# Fitting a nanobody to the helical face of a pyrin domain

The nanobody in this study covered a mostly helical surface of a pyrin domain-containing protein from damselfishes (Pomacentridae), where methionine and isoleucine side chains lay among charged and polar ones. All structures and binding effects described here were predicted by computation, not measured.

Target sequence, possibly one domain of the protein: MTTPKEILLRTLEELGKEEFDKFKWYLNQEGVLEDFKSIPKSRLEDANRVNTVDQMVQINGTTNAIKVTEKVLMKMNKIELVRKISRTIKECTGK

Starting nanobody: QVQLVESGGGLVQAGGSLRLSCAASGRIDSDAAFGWFRQAPGKEREFVAVVWWSSGSTDYAHSVKGRFTISRDNAKNTVYLQMNSLKPEDTAVYYCAVFQPDEDGYFEVYWGQGTQVTVSS

Here is the predicted structure of the unmutated complex.
Amino acid sequence: MTTPKEILLRTLEELGKEEFDKFKWYLNQEGVLEDFKSIPKSRLEDANRVNTVDQMVQINGTTNAIKVTEKVLMKMNKIELVRKISRTIKECTGK
Amino acid sequence: QVQLVESGGGLVQAGGSLRLSCAASGRIDSDAAFGWFRQAPGKEREFVAVVWWSSGSTDYAHSVKGRFTISRDNAKNTVYLQMNSLKPEDTAVYYCAVFQPDEDGYFEVYWGQGTQVTVSS
């Protein structure tokens, strides 16, 4: 079965370098993540996609890491990717 | 939670125009985005356009840029798709969708029933 961390990793792998850097920028922003703990810049600036997934889960927990990812991707206009994630998560949580 | 009703589809000749409407009832979250998707026979549903409910920011599929315009009217809970310079390949059932957090905070997608657009050559 695909784990939540694997879903998040596959999601970040869909982003190009500039998009991934922007994704990390949003994770550090207070206003964007007001309902969730922002991730300090020092933990993100050299993080690859695997490290970033680990940071999201460590700081916010698995459920909130997914919610944060969806919210950030919506703000980045990645609607098709959010649709894909939503379908995958429903398949995994429906078990 | 939220219900969507599309209208405005029909038969039009190539080069013509149509305007689709999507009326939403129920709760619309400030983080919501409304999208138009389409599905031609034998194909998967594909993205057409999106508008962010609060900011009004938009994005489009490459195949429709410059021809289609998505807009919204927050007061009427309605989203529109203006389709100009229509081509036979635009023939499809067009679906309105809203992407917003559910009660648990996960983004869910809610779909309308679809409206047929047929573009004759």

Residues are numbered sequentially along each chain, not by an antibody scheme. Initially, the nanobody's CDR3 loop rested F99 against target M74, I79 and R83, and F107 against target E70, K71 and M74. CDR2 met target M74, N77 and I79, CDR1 formed a salt bridge to target K71, and the framework leaned on target R83. Each round edited the template, the best nanobody so far, and edits were carried forward only where stated.

## CDR3 and the charged rim

In round 1, F107→R in CDR3 underperformed the template in silico. The phenylalanine had packed on the target while its backbone hydrogen-bonded to target E70 and S86. The arginine variant could not be placed reliably, so its contacts were unknown.

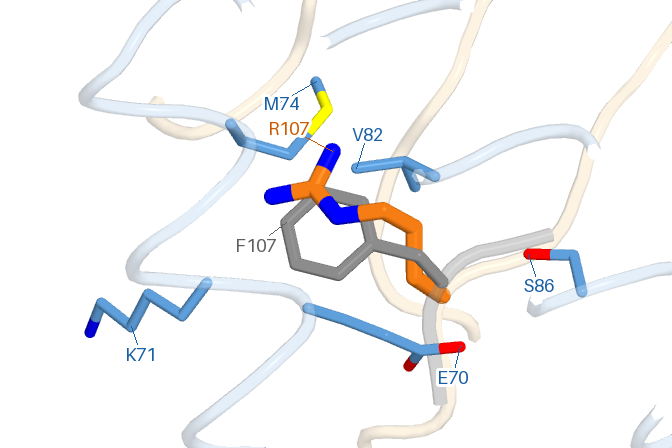
F107→R is overlaid on the template's pose near target E70, K71 and M74, with the old side chain gray, the new one orange and target residues blue. Here and below, any dashes link polar atoms that lie close in one sampled model; the text goes by what most predictions agree on, which may be fewer bonds.

Round 2 paired D31→G in CDR1 with D104→E in CDR3 and performed about as well as the template. Glycine gave up the salt bridge to target K71, while the longer glutamate kept a backbone hydrogen bond to target K67 and gained a salt bridge to target K95. Loss and gain may have cancelled.

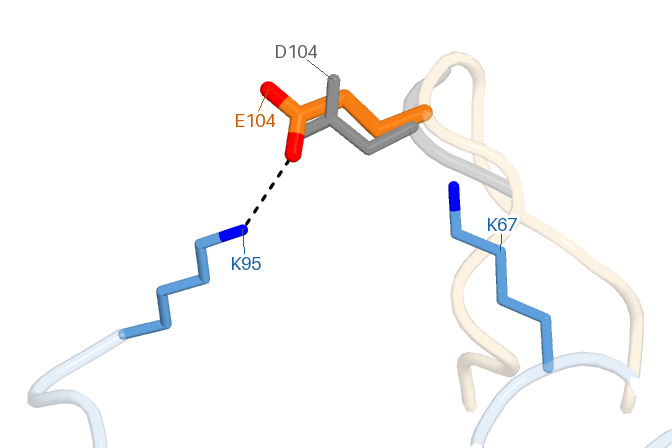
D104→E is shown with target K67 and K95.

## CDR2 and the hydrophobic patch

Round 3 made W52→N in CDR2, which far outperformed the template in silico and was carried forward. Tryptophan had packed against target M74 and N77 and hydrogen-bonded to the latter, whereas asparagine only grazed them. However, binder S57 gained a hydrogen bond to target N77, and binder F107 reached target V82. Removing the bulky ring probably let other residues settle closer.

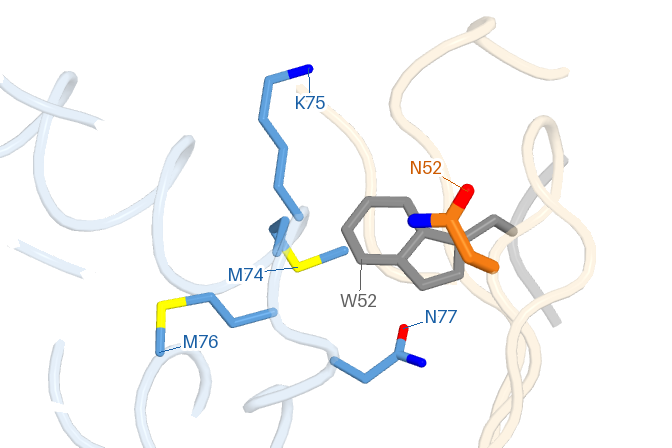
W52→N is shown with target M74, K75, M76 and N77.

With N52→F and S57→L, both in CDR2, round 4 underperformed by a wide margin. The ring restored packing against target M74 and N77, but leucine lost serine's hydrogen bonds to that asparagine, and binder F47 left target I79. Either edit could have been responsible.

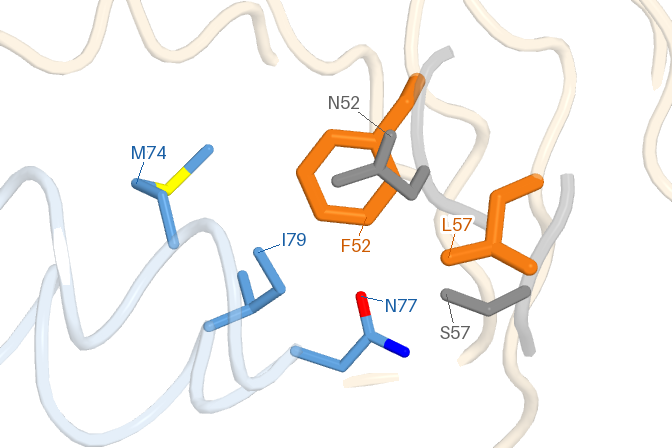
N52→F and S57→L appear beside target M74, N77 and I79.

Round 5 tried N52→Y alone, and it underperformed. Tyrosine pressed against target M74 and N77, yet binder S57 lost its hydrogen bond to target N77, and binder F37 and F99 lost packing on target I79 and M74, respectively. An aromatic ring here seemed to gain its contacts at the expense of others.

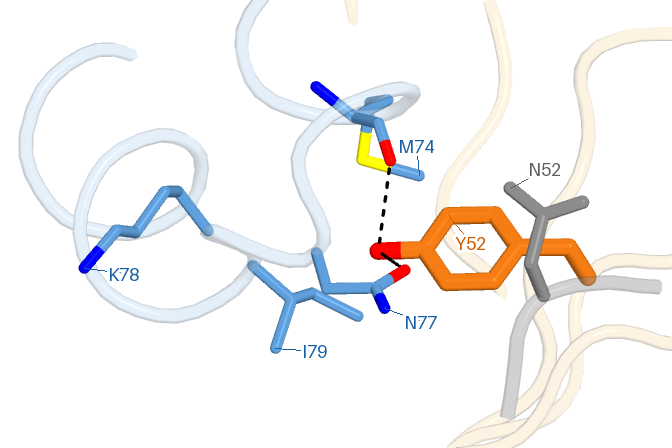
N52→Y is shown with target M74, N77 and I79.

F99→N in CDR3, the edit of round 6, greatly underperformed the template. Phenylalanine had spanned target M74, I79 and R83, and the variant yielded no dependable model of the complex. A small polar amide was probably a poor cover for this largely nonpolar patch.

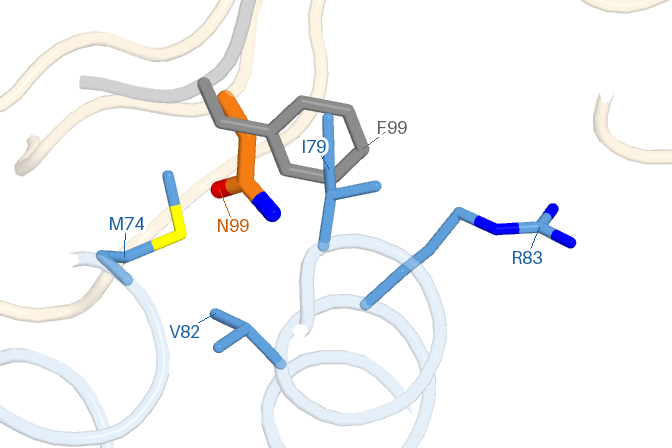
F99→N appears with target M74, I79, V82 and R83.

In round 7, V50→P in CDR2 underperformed. Like valine, proline lay against target N77 and I79, and that isoleucine gained binder A33 as a partner while losing binder F37. These contacts did not clearly explain the result, though proline may have strained the backbone.

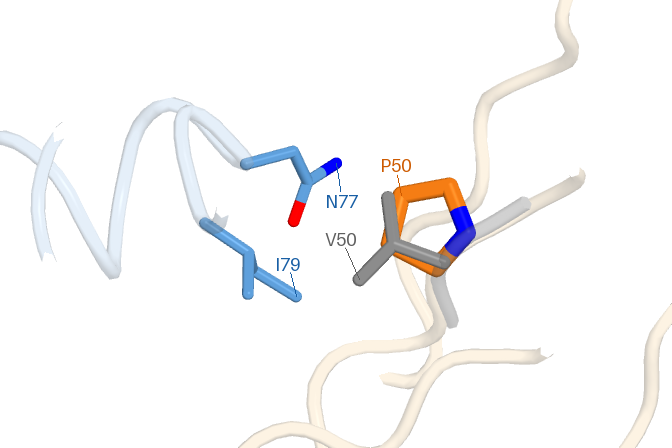
V50→P is shown beside target N77 and I79.

## The aromatic side chains of CDR3

Round 8 combined D59→P in CDR2 with Y106→S in CDR3 and came out roughly level with the template. Serine surrendered tyrosine's packing on target I66 and K67, while proline settled against target N77, which aspartate had only brushed. Binder D31 gained a salt bridge to target K75 but also approached the like-charged target E34, and binder R45 gained a backbone hydrogen bond to target R83. The gains may have masked a cost of losing the ring.

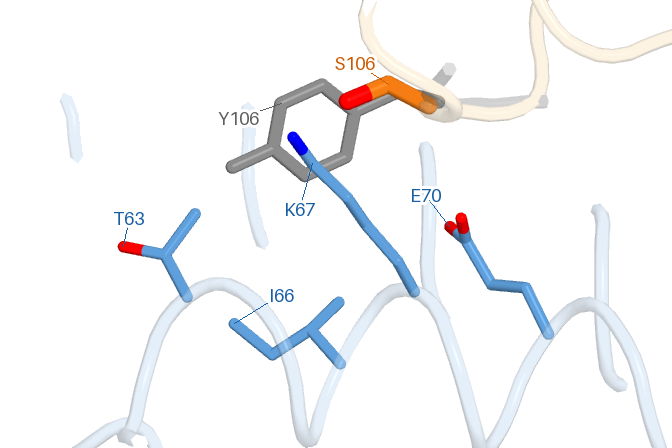
Y106→S is shown with target T63, I66, K67 and E70.

Round 9 applied F107→R to the current template, and the variant underperformed in silico. Arginine kept the packing on target E70, M74 and V82 but lost that on target K71. A new backbone hydrogen bond to target S86 and a salt bridge from binder D104 to target K95 did not compensate. This partly nonpolar site probably suited a neutral ring better than a positive charge.

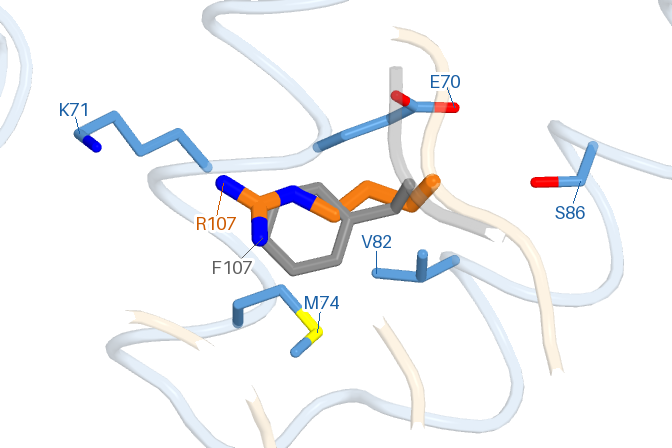
F107→R appears among target E70, K71, M74, V82 and S86.

Together, S57→A in CDR2 and F99→Y in CDR3 underperformed heavily in round 10. Alanine lost the hydrogen bonds to target N77, and tyrosine held target I79 and R83 but not M74. Binder F37 and F47 also lost their hold on target I79. Removing a bonded hydroxyl and adding one at a hydrophobic site could each have been costly.

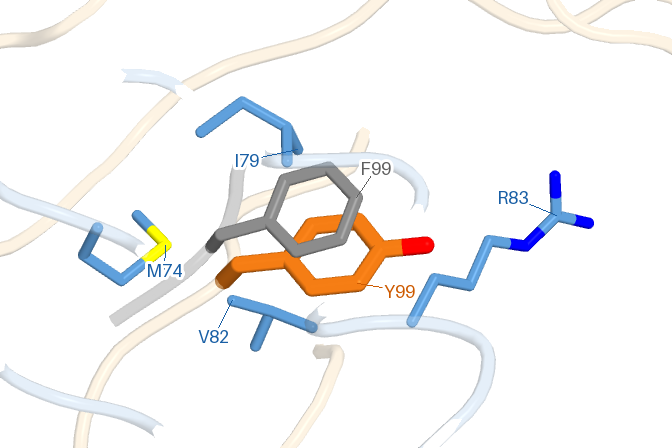
F99→Y is shown with target M74, I79, V82 and R83.

## The loops around the central patch

In round 11, W53→Y in CDR2 and P101→E in CDR3 outperformed the template by a large margin, and both were carried forward. Neither ring at binder position 53 made a lasting target contact. Proline had made none either, but glutamate formed a salt bridge with target K71, and binder F99 gained packing on target V82. The charge pair was a plausible cause, although neither edit was tested alone.

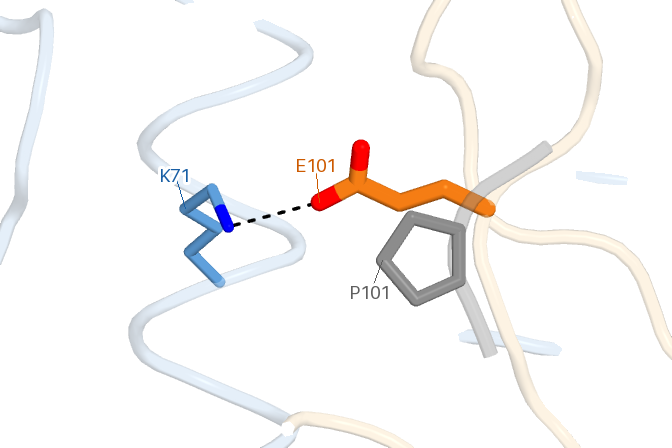
P101→E is shown with target K71.

Round 12, S55→T in CDR2, underperformed. Neither residue steadily touched the target, but binder V50 lost target N77 and binder F99 lost target V82, even as binder R45 moved away from the like-charged target R83. Any effect of the added methyl group was presumably indirect.

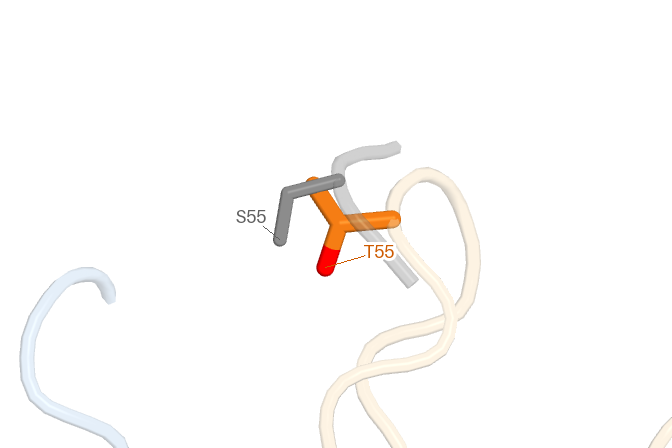
S55→T is shown with no target residue near enough to draw.

N52→Q in CDR2 left performance about unchanged in round 13. Where asparagine had scarcely reached the target, the longer amide hydrogen-bonded to target N77 and the backbone of target M74. The position evidently tolerated either amide, and the extra bonds brought no clear predicted benefit, so N52 stayed.

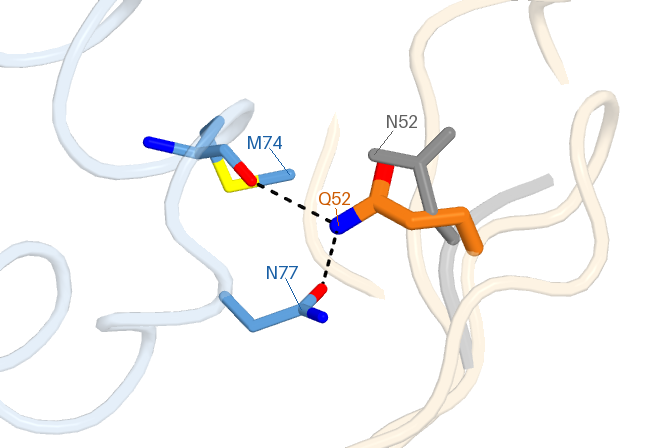
N52→Q appears beside target M74 and N77.

## CDR3, CDR1 and the edges of the site

Round 14 introduced Y106→I in CDR3, which greatly underperformed in silico. Tyrosine had lain against target I66, K67 and I89, whereas isoleucine sat on target S86 and K90. Binder D102 and D104 gained salt bridges to target K90 and K95, respectively, but binder F37 and F47 lost target I79. The branched side chain may have drawn the loop into a position that disturbed the central packing.

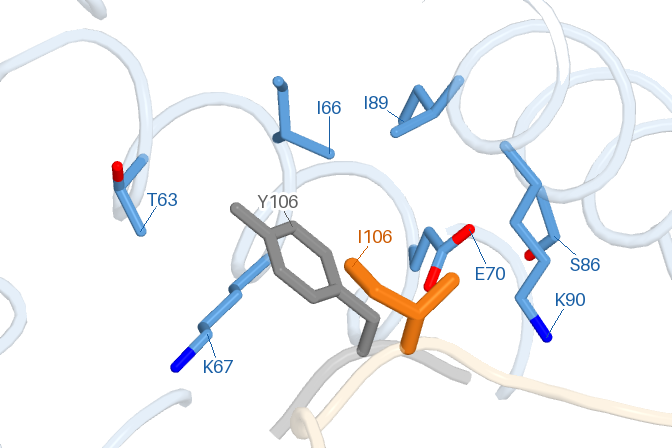
Y106→I is shown with target I66, K67, S86, I89 and K90.

In round 15, D102→N in CDR3 outperformed the template and was carried forward. Aspartate had lacked a stable contact, while asparagine hydrogen-bonded to the backbone of target K95. Binder D104 and Y106 also closed onto that lysine, and the backbone of binder F107 replaced binder E108 in bonding to target S86. An amide can donate a hydrogen bond where a carboxylate cannot, which may explain the gain.

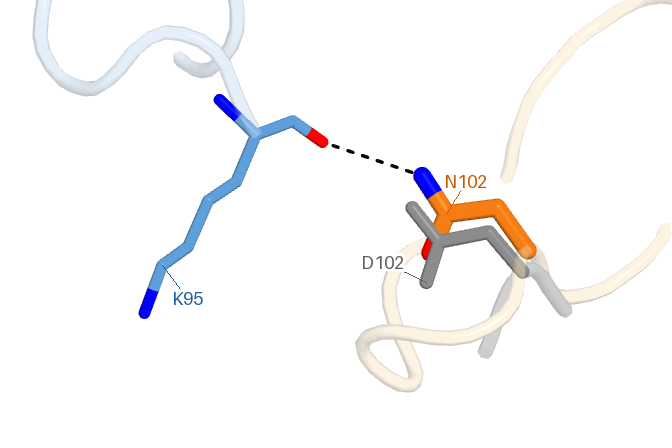
D102→N is shown beside target K95.

A32→V in CDR1 underperformed in round 16. Both side chains only skimmed target M74, and binder N52 gained a hydrogen bond to that residue's backbone. The contacts left the decline unexplained.

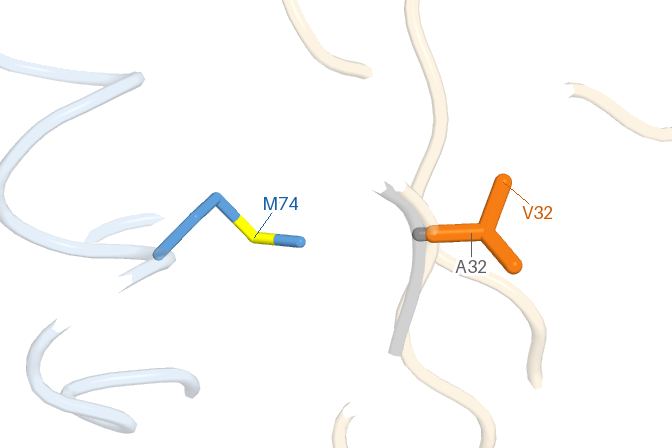
A32→V appears with target M74.

Round 17 made D104→T in CDR3, and this variant underperformed. Threonine kept the backbone hydrogen bond to target K67, but neither it nor binder Y106 packed against target K95, and binder F107 lost its bond to target S86. Since glutamate had appeared tolerable here, a negative charge may have helped hold the loop near target K95.

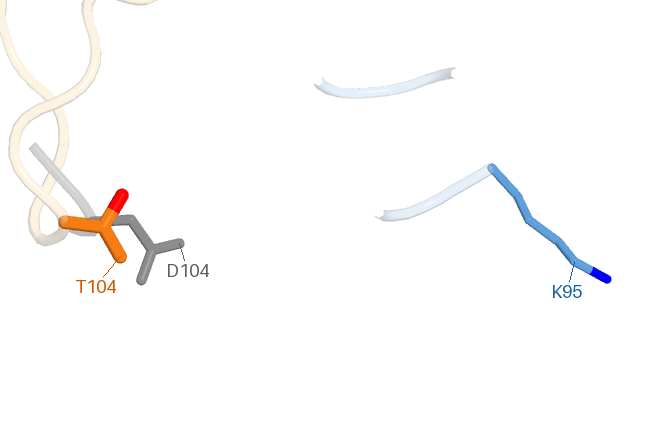
D104→T is shown with target K95.

## The whole interface

The best design was the template from round 15. It carried W52→N, W53→Y, P101→E and D102→N, and far outperformed the starting nanobody in silico, with a confidently predicted interface.

Final nanobody: QVQLVESGGGLVQAGGSLRLSCAASGRIDSDAAFGWFRQAPGKEREFVAVVNYSSGSTDYAHSVKGRFTISRDNAKNTVYLQMNSLKPEDTAVYYCAVFQENEDGYFEVYWGQGTQVTVSS

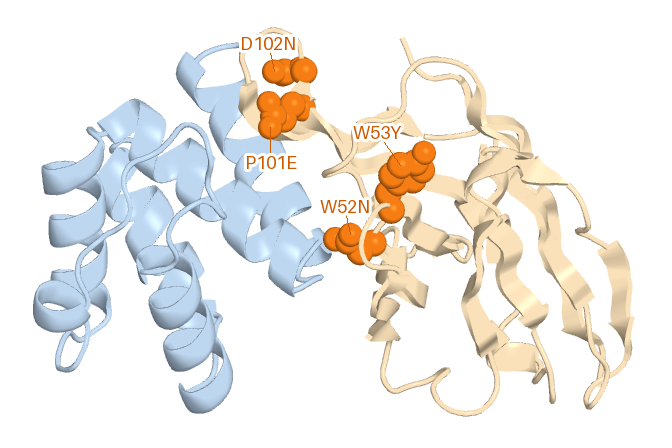
The final complex is shown with the target pale blue, the binder pale orange and the side chains that differ from the start as orange spheres.

The predictions favored a hydrophobic center, with phenylalanines at binder positions 99 and 107 over target M74 and V82, and binder F37, F47 and V50 around target I79. Binder Y106 extended the packing to target I66, K67 and I89. Near target N77, they favored an amide at binder position 52 alongside a hydrogen-bonding S57. At the rim, the preferred design set binder E101 against target K71, with a neutral N102 and an acidic D104 on the binder facing target K95.

The same predictions argued against giving the binder an aromatic ring at 52, asparagine at 99, arginine at 107, isoleucine at 106, proline at 50 or threonine at 104, and against even modest added bulk at 32 and 55. Added contacts alone were a poor guide to predicted binding, since every variant that lost framework packing on target I79 underperformed, whatever it gained elsewhere.